Shaping a nanobody against 6-carboxy-5,6,7,8-tetrahydropterin synthase

This site on bacterial 6-carboxy-5,6,7,8-tetrahydropterin synthase mixes oily side chains with charges of both signs along a helix and its neighboring loops. A binder has to cover the nonpolar surface without stranding the charges away from water. All structures here are models, so every effect on binding is a prediction.

The target sequence: MLVSREFLLASAHNLPSYRGKCEKIHGHTYKLRITVEGEINEEGLAFDFKKLKEIVEEKVIKILDHTYLNEIIPVPSCENIAIWVWERLKDSLPLVEVRVWESPDTFVTLRIGKEGGE

The starting nanobody: EVQLVESGGGLVQPGGSLRLSCAASGRTISSFSVGWFRQAPGQEREFVALIWSIIDRTDYSDSAKGRFTISRDNAKNTVYLQMNSLKPEDTGVYFCAAINYAEGDKIYWGQGTQVTVSS

Folding the sequences together gives this model.
């Protein structure tokens, strides 16, 4: 059974400025969807929505929300945000998918296979 | 808990090439995302290149794209930066840095290796 929650993330990043200085900071709202897999337990739950929320808030949102993303993710593209989020969560949640929207109709979806590149 | 040692820096003429090495000990380098950063005198440390731990992906700064290649050799527990078509503005101390994002926000830094591009 797959279980998902969505989160909003308000962050900023610099754009390259004239002559190699960056003086502009652009605010950006991302939406995250975190999808996990679980087996239905004796209480009828595949995964607890409250636990999913708490883990993602502590490990991802608390770190990235209201921050300058370039200080955390050197190239803060939507793709690289998804990779960062996956790595933050992979040992805490049975992840299936991370989806990151940079606009209402533009998103990336990350799924990493169980055979991982380790 | 992981130690990083950079090597391979030196003096090179413009247009030349160097290969930097970041050798890890204590832990397996494949557990980390590894980046190269550089710092010129009087300037802040700037990002050059990154290789991710969990996916086959590399990222580069605008100044490094097309000239530099980051790679990992797990058998040697080492990350490399191949630098081609070097320019005087590439001069600086190059540091490797390792982070395992699943374990937290601690960054392990090497001591740095000097790269000088001068005629």
């Amino acid at each position: 059974m797959l279980v998902s929650r969505e989160f909003l993330l308000a962050s900023a990043h610099n754009l390259p400025s004239y002559r190699g200085k960056c003086e502009k900071i652009h605010g950006h709202t991302y939406k995250l969807r975190i999808t996990v897999e679980g087996e239905i337990n004796e209480e009828g739950l595949a995964f607890d929505f409250k636990k999913l929320k708490e883990i993602v808030e502590e490990k991802v949102i608390k770190i990235l929300d209201h921050t300058y993303l370039n200080e955390i993710i050197p190239v803060p593209s939507c793709e690289n945000i998804a990779i960062w989020v996956w790595e933050r969560l992979k040992d805490s949640l049975p992840l299936v998918e991370v989806r990151v929207w940079e606009s209402p109709d533009t998103f990336v979806t990350l799924r990493i296979g169980k055979e991982g590149g380790e | 808990e992981v130690q990083l040692v950079e090597s391979g820096g030196g003096l090179v003429q413009p247009g030349g090439s160097l290969r930097l090495s970041c050798a890890a000990s204590g832990r397996t380098i494949s557990s980390f995302s590894v980046g190269w950063f550089r710092q010129a005198p009087g300037q802040e440390r700037e990002f050059v290149a990154l290789i991710w731990s969990i996916i086959d992906r590399t990222d580069y700064s605008d100044s490094a794209k097309g000239r530099f290649t980051i790679s990992r050799d797990n058998a040697k527990n080492t990350v490399y930066l191949q630098m081609n078509s070097l320019k005087p503005e590439d001069t600086g101390v190059y540091f490797c840095a390792a982070i395992n994002y699943a374990e937290g926000d601690k960054i392990y830094w090497g001591q740095g290796t000097q790269v000088t591009v001068s005629s």

Residues are numbered sequentially along each chain, without an antibody numbering scheme. At the start, the binder's CDR2 lies across target Asn80, Ile83 and Trp84, CDR3 meets Glu87 and Arg88, and framework Phe47 rests on target Pro74 and Val75. Changes are always in the binder, and each mutant is built on and compared with the current lead, initially this design.

Ile54 to Asp and Ile55 to Val in CDR2, with Ala102 to Gly in CDR3, give a much poorer predicted binder, with no reliable pose. Ile54 had nestled among target Ile83, Trp86, Glu87, Lys90 and Ile112, while Ile55 touched Ile83 and Ala102 touched Glu87. A carboxylate in that largely oily patch is a plausible culprit, though the other changes also remove packing surface.

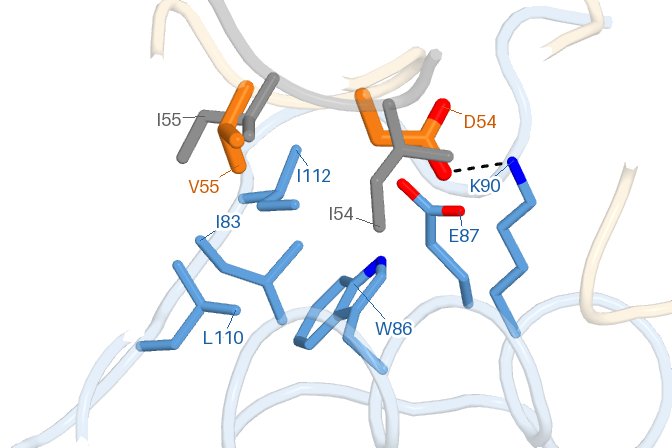
Ile54 to Asp and Ile55 to Val near target Ile83, Trp86 and Ile112, with old side chains gray, new ones orange and target residues blue. Here and below, any dashes link polar atoms that lie close in one sampled model; the discussion ignores those that don't recur across predictions.

Ile54 to Thr with Asp59 to Tyr is predicted to be severely damaging, and no convincing complex forms. Thr keeps the branching of Ile but is smaller and more polar. Asp59, also in CDR2, had touched target Val75 and hydrogen-bonded to Asn80, a spot where a ring may not fit.

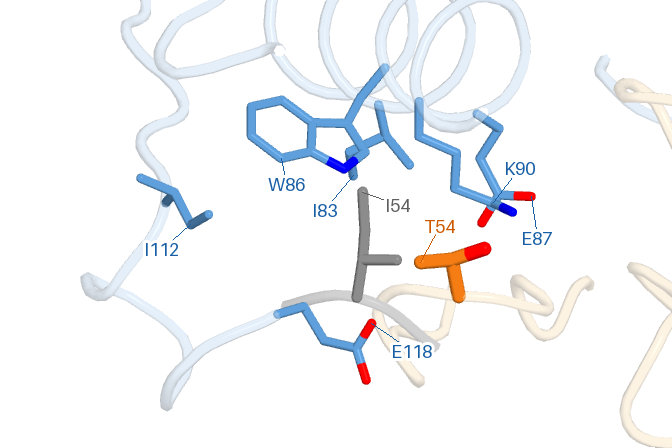
Ile54 to Thr beside target Ile83, Trp86 and Ile112.

Trp52 to Tyr with Tyr101 to Pro makes a far poorer predicted binder that finds no dependable placement. Trp52 had covered target Asn80, Ile83 and Trp84. Tyr101 had lain against Trp84, Glu87 and Arg88, bonding to the latter two through its backbone. Tyr offers less surface than Trp, and Pro lacks an amide hydrogen, so both loops may suffer.

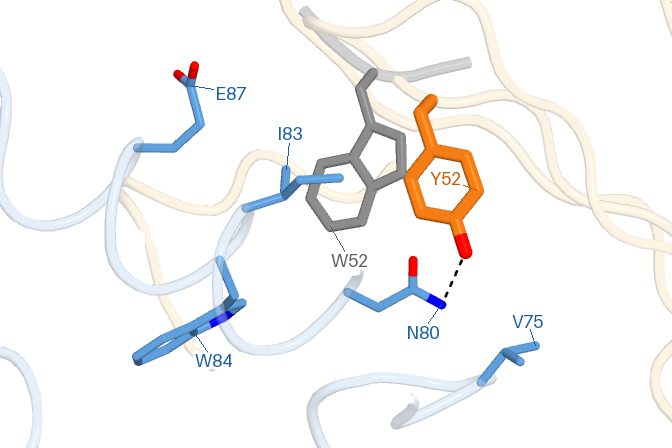
Trp52 to Tyr near target Asn80, Ile83 and Trp84.

Ile54 to Val with Ile55 to Gly is predicted to be very damaging, leaving the pose uncertain. Both changes take carbon away from the CDR2 tip that covered target Ile83, and Gly may also loosen the turn.

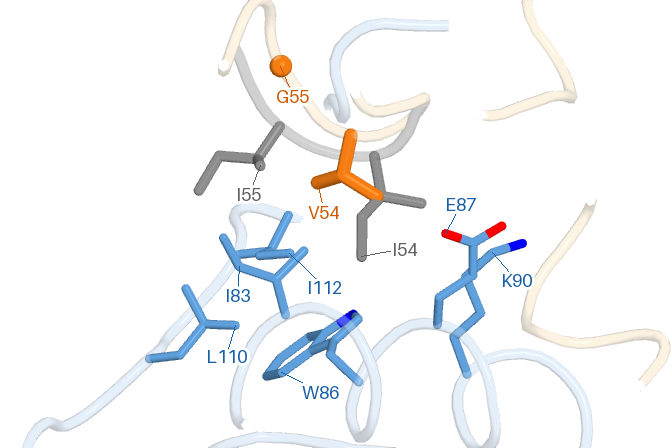
Ile54 to Val and Ile55 to Gly, overlaid on the earlier pose near target Ile83, Trp86 and Ile112.

Arg57 to Lys, Tyr101 to Leu and Asp105 to Val produce a better predicted binder, which becomes the current lead. In CDR2, Lys57 keeps the hydrogen bond to target Asn80 and adds packing on Ile83. Leu101 still covers Trp84 and Glu87 but retains only the backbone bond to Arg88. Val105 gives up a salt bridge to Arg88 and merely grazes it and Ile63, while Gly104 loses its backbone bond to Arg88.

In exchange, binder Ala102 trades packing on target Glu87 for a backbone-to-backbone hydrogen bond with it and reaches Asp91, and the Ile54 backbone also bonds to Glu87. Better seating of the loops may outweigh the lost ion pair, though no single change can claim the gain.

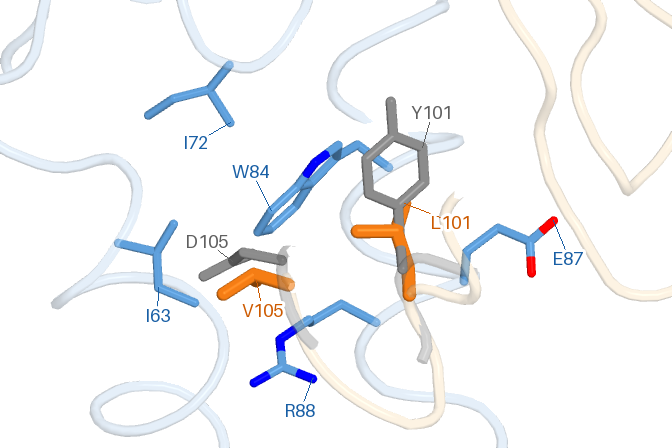
Tyr101 to Leu and Asp105 to Val near target Ile63, Trp84, Glu87 and Arg88.

Ile54 to Arg with Asp59 to Glu yields a much poorer predicted binder without a credible pose. Arg brings a long, charged chain to where Ile packed against target Trp86 and Ile112. Glu keeps the charge of Asp, but its extra carbon could overshoot Asn80.

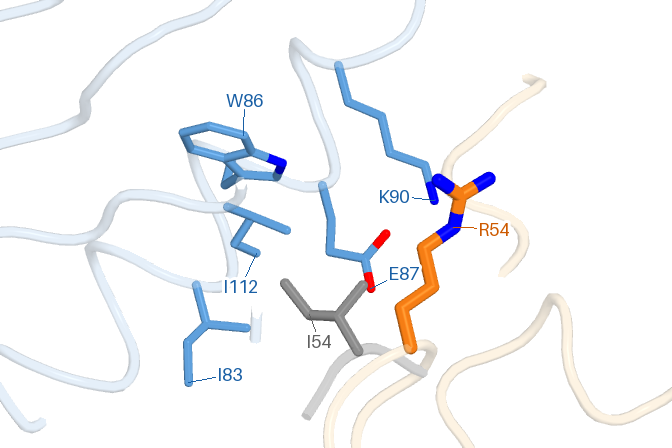
Ile54 to Arg, overlaid on the earlier pose near target Trp86, Glu87 and Ile112.

Asp59 to Ser with Gly104 to Arg is predicted to be highly damaging, and the complex is no longer well defined. Ser may be too small to engage both target Val75 and Asn80. Gly104 only skirted target Arg88, but its replacement could put two positive charges close together.

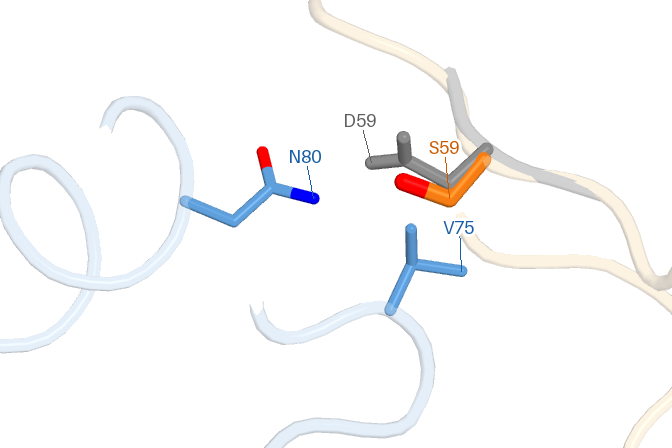
Asp59 to Ser, overlaid on the earlier pose beside target Val75 and Asn80.

Ser53 to Arg with Ile107 to Trp is predicted to be advantageous, and both changes are carried forward. In CDR2, Ser53 had hydrogen-bonded to target Glu87. Arg53 makes a salt bridge there and packs against Glu87 and Lys90, despite the latter's like charge. Binder Val105 settles onto Arg88, while Ala102 loses a contact with Lys90. Position 107 in CDR3 makes no lasting target contact either way, so Arg53 is the likelier contributor, though Trp could act indirectly.

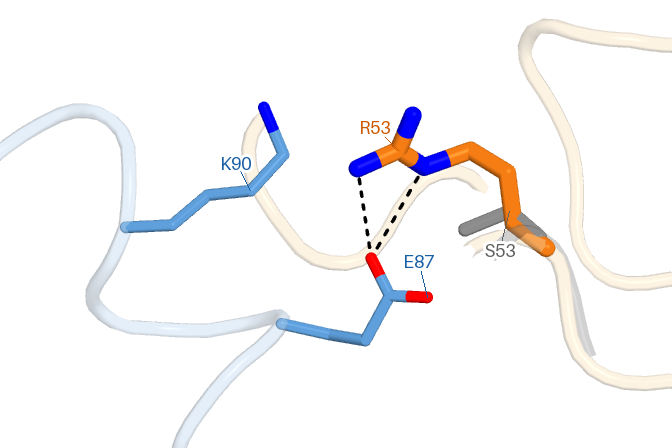
Ser53 to Arg beside target Glu87 and Lys90.

Asp59 to Thr with Gly104 to Arg is predicted to be tolerated, with no clear gain, so the current lead stays. Thr59 preserves the contacts with target Val75 and Asn80, and Arg104 hardly meets Arg88. Binder Trp52 and Asp62 lose their packing on target Ile73 and Ser17, respectively. Position 59 apparently needs no charge, and Ser59 now looks more suspect than Arg104 in the earlier pairing, although the background differs.

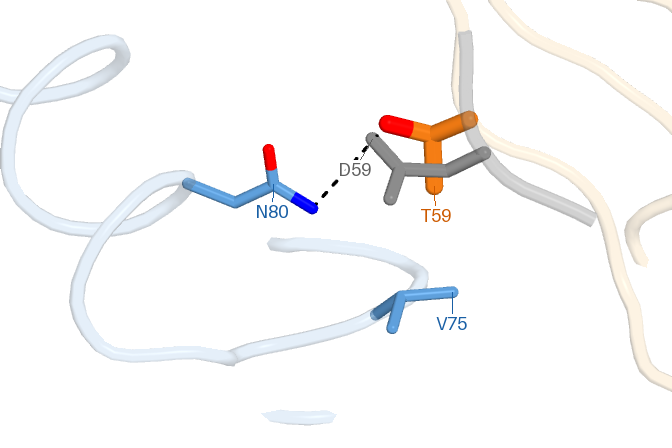
Asp59 to Thr beside target Val75 and Asn80.

Ser33 to Phe in CDR1, with Ala102 to Val, gives a far poorer predicted binder whose position cannot be trusted. Ser33 only brushed target Glu87, whereas Ala102 bonded to its backbone and touched Asp91. Either added bulk could crowd this close approach to the helix.

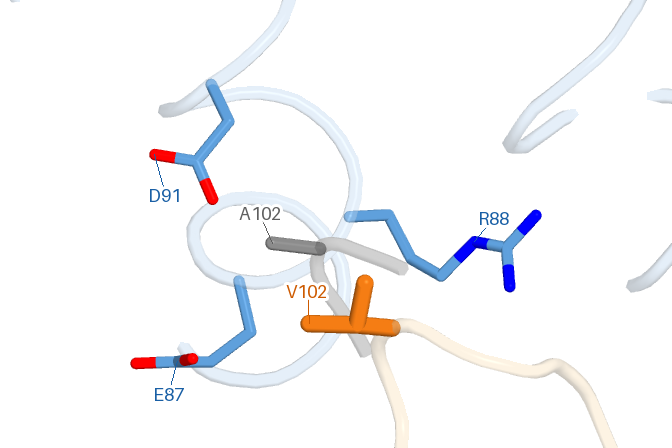
Ala102 to Val near target Glu87, Arg88 and Asp91.

Ile55 to Val, Lys57 to Arg and Glu103 to Leu make a poorer predicted binder. Val55 still touches target Ile83. Arg57 keeps the bond to Asn80 but packs there instead of on Ile83, and CDR3 position 103 remains marginal to Arg88. Binder Trp52 slips off Ile73, Ile54 leaves Ile112, and Ala102 loses its backbone bond to Glu87, suggesting that both loops sit less well.

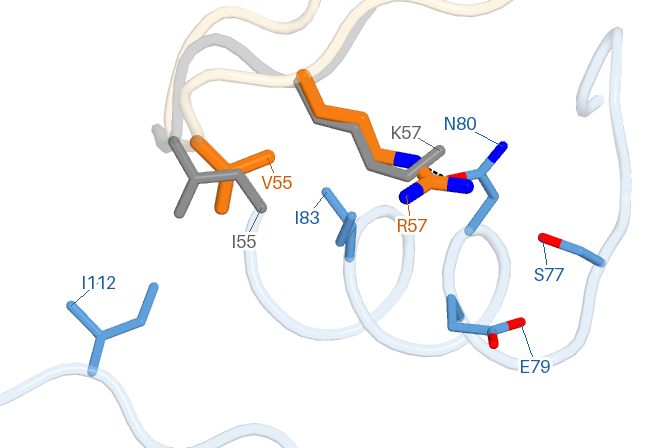
Lys57 to Arg and Ile55 to Val near target Asn80, Ile83 and Ile112.

Leu101 to His with Glu103 to Asp is predicted to be damaging. His101 keeps the contacts of Leu and adds a hydrogen bond to target Trp84, while Asp103 scarcely reaches Arg88. However, binder Ala102 loses both Glu87 and Asp91, and Val105 no longer packs on Arg88. The new bond seems a poor trade for the fit of the surrounding loop.

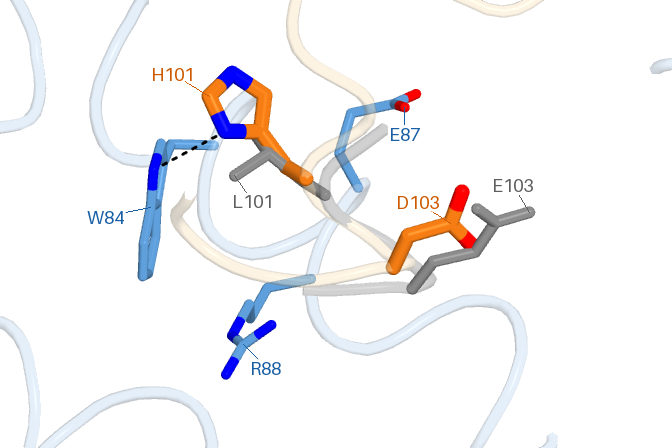
Leu101 to His and Glu103 to Asp near target Trp84, Glu87 and Arg88.

Ser33 to Arg, Lys57 to Arg and Glu103 to Tyr result in a much poorer predicted binder with no settled pose. Positions 33 and 103 had only fringe contacts, with target Glu87 and Arg88, and Arg57 has held Asn80 before. The old contacts do not explain this, though Arg33 might crowd binder Arg53.

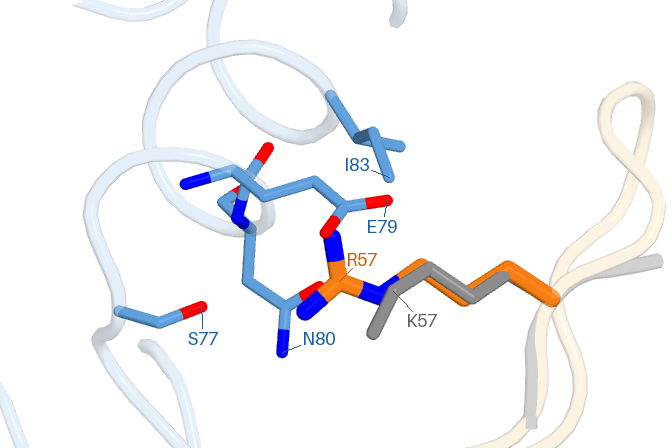
Lys57 to Arg, overlaid on the earlier pose near target Glu79, Asn80 and Ile83.

Ser33 to Gln with Ile55 to Ala gives a better predicted binder and becomes the current lead. Gln33 packs against target Glu87, which Ser hardly reached. Ala55 gives up Ile83, binder Ile54 leaves Ile112, and framework Asp62 loses its packing and its bond to the backbone of target Ser17. The longer, neutral Gln may fill a gap, but the contacts only partly explain the gain. A large side chain at 55 appears dispensable.

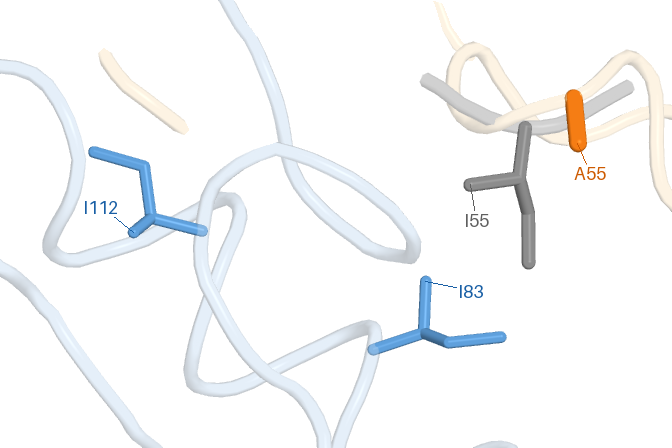
Ile55 to Ala near target Ile83 and Ile112.

Leu101 to Phe with Gly104 to Asp is predicted to be strongly damaging. Phe101 keeps target Trp84 and the backbone bond to Arg88 but loses Glu87, and Asp104 adds a backbone bond to Arg88. Binder Leu50 gains Pro74 and Asp62 recovers its Ser17 contacts, yet Arg53 stops packing on Glu87 and Lys90, and Ile54 leaves Ile83. The binder seems to trade central contacts for peripheral ones.

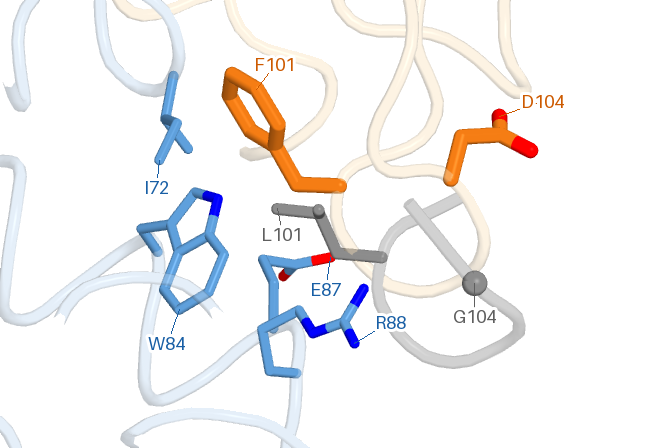
Leu101 to Phe and Gly104 to Asp near target Trp84, Glu87 and Arg88.

Arg53 to Ser with Lys57 to Arg, both reversions, makes a poorer predicted binder. Arg57 matches the contacts of Lys with target Asn80 and Ile83. Ser53 offers only a hydrogen bond to Glu87 in place of a salt bridge and packing, which is the more evident loss.

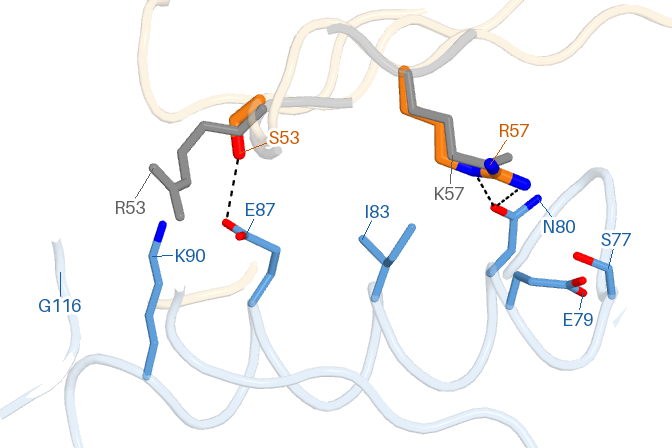
Lys57 to Arg and Arg53 to Ser near target Asn80, Ile83, Glu87 and Lys90.

Arg53 to Ser with Leu101 to Tyr is predicted to be very damaging. Here Ser53 hardly reaches target Glu87. Tyr101 keeps the contacts of Leu and adds a bond to the backbone of target Ile72, but binder Ala102 leaves Asp91. As with His and Phe, a ring at 101 accompanies lost contacts elsewhere, perhaps because it shifts CDR3.

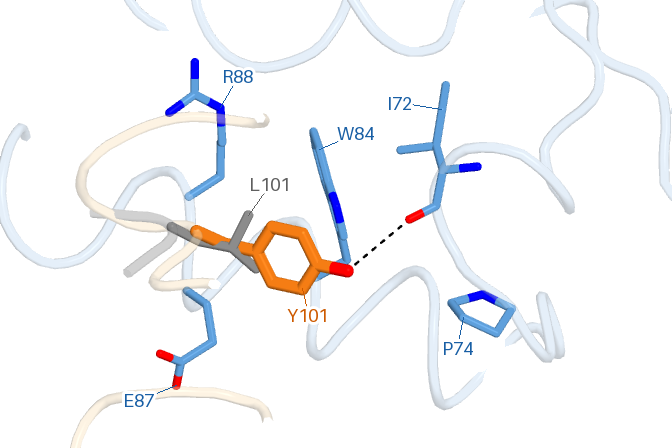
Leu101 to Tyr near target Ile72, Trp84, Glu87 and Arg88.

Arg53 to Phe with Ala102 to Pro leaves a far poorer predicted binder. Phe53 touches target Glu87 but cannot pair with its charge. Pro102 packs on Lys90 and Asp91, but the backbone bond to Glu87 disappears, as expected without an amide hydrogen. That glutamate thus loses two polar partners at once.

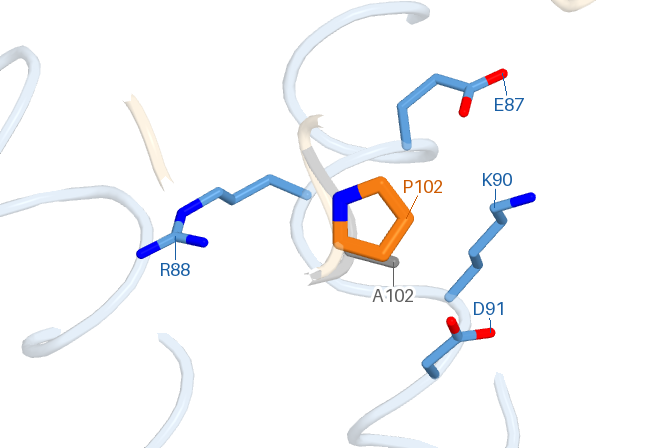
Ala102 to Pro near target Glu87, Lys90 and Asp91.

Arg53 to Tyr with Gly104 to Pro is predicted to be severely damaging, and no reliable pose emerges. Tyr cannot reproduce the salt bridge to target Glu87. Gly104 contributed little contact, but Pro may forbid a backbone shape that CDR3 needs.

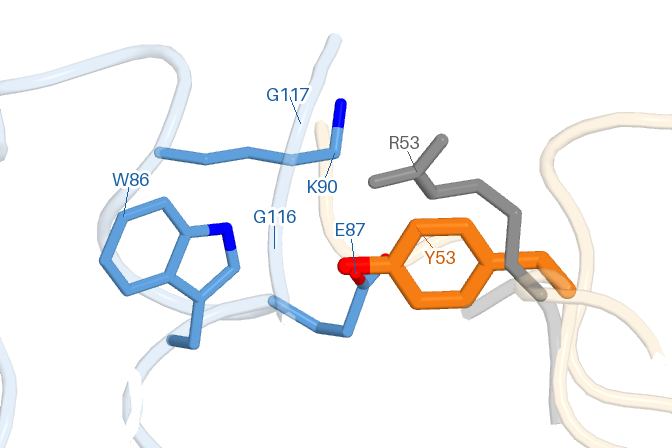
Arg53 to Tyr, overlaid on the earlier pose near target Trp86, Glu87 and Lys90.

The best design overall carries Gln33, Arg53, Ala55, Lys57, Leu101, Val105 and Trp107. It is a far better predicted binder than the starting nanobody, and its interface is modeled with confidence.

Its sequence: EVQLVESGGGLVQPGGSLRLSCAASGRTISSFQVGWFRQAPGQEREFVALIWRIADKTDYSDSAKGRFTISRDNAKNTVYLQMNSLKPEDTGVYFCAAINLAEGVKWYWGQGTQVTVSS

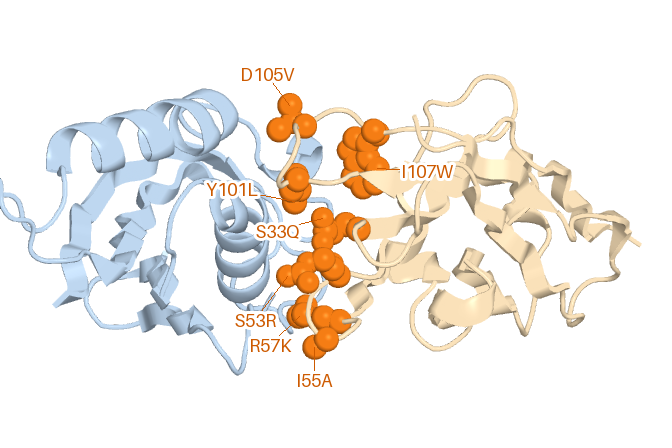
The final complex, with the target pale blue, the binder pale orange and side chains that differ from the start as orange spheres.

The predictions favor nonpolar cover for target Ile83 and Trp84, supplied by binder Trp52, Ile54 and Leu101, with Phe47 on Pro74 and Val75 and Val105 on Ile63 and Arg88. Target Glu87 is the polar focus, best served by a salt bridge from Arg53, packing from neutral Gln33 and a backbone bond from a small Ala102. Target Asn80 suits hydrogen bonds from Lys57 and from Asp or Thr at 59, while Arg88 seems content with packing and the Leu101 backbone in place of a salt bridge.

The models argue against shrinking or charging position 54, putting rings at 53 or 101, placing proline in CDR3, and accepting an extra hydrogen bond at the expense of the fit around Glu87. Since every mutant combines changes, these preferences remain inferences about individual positions.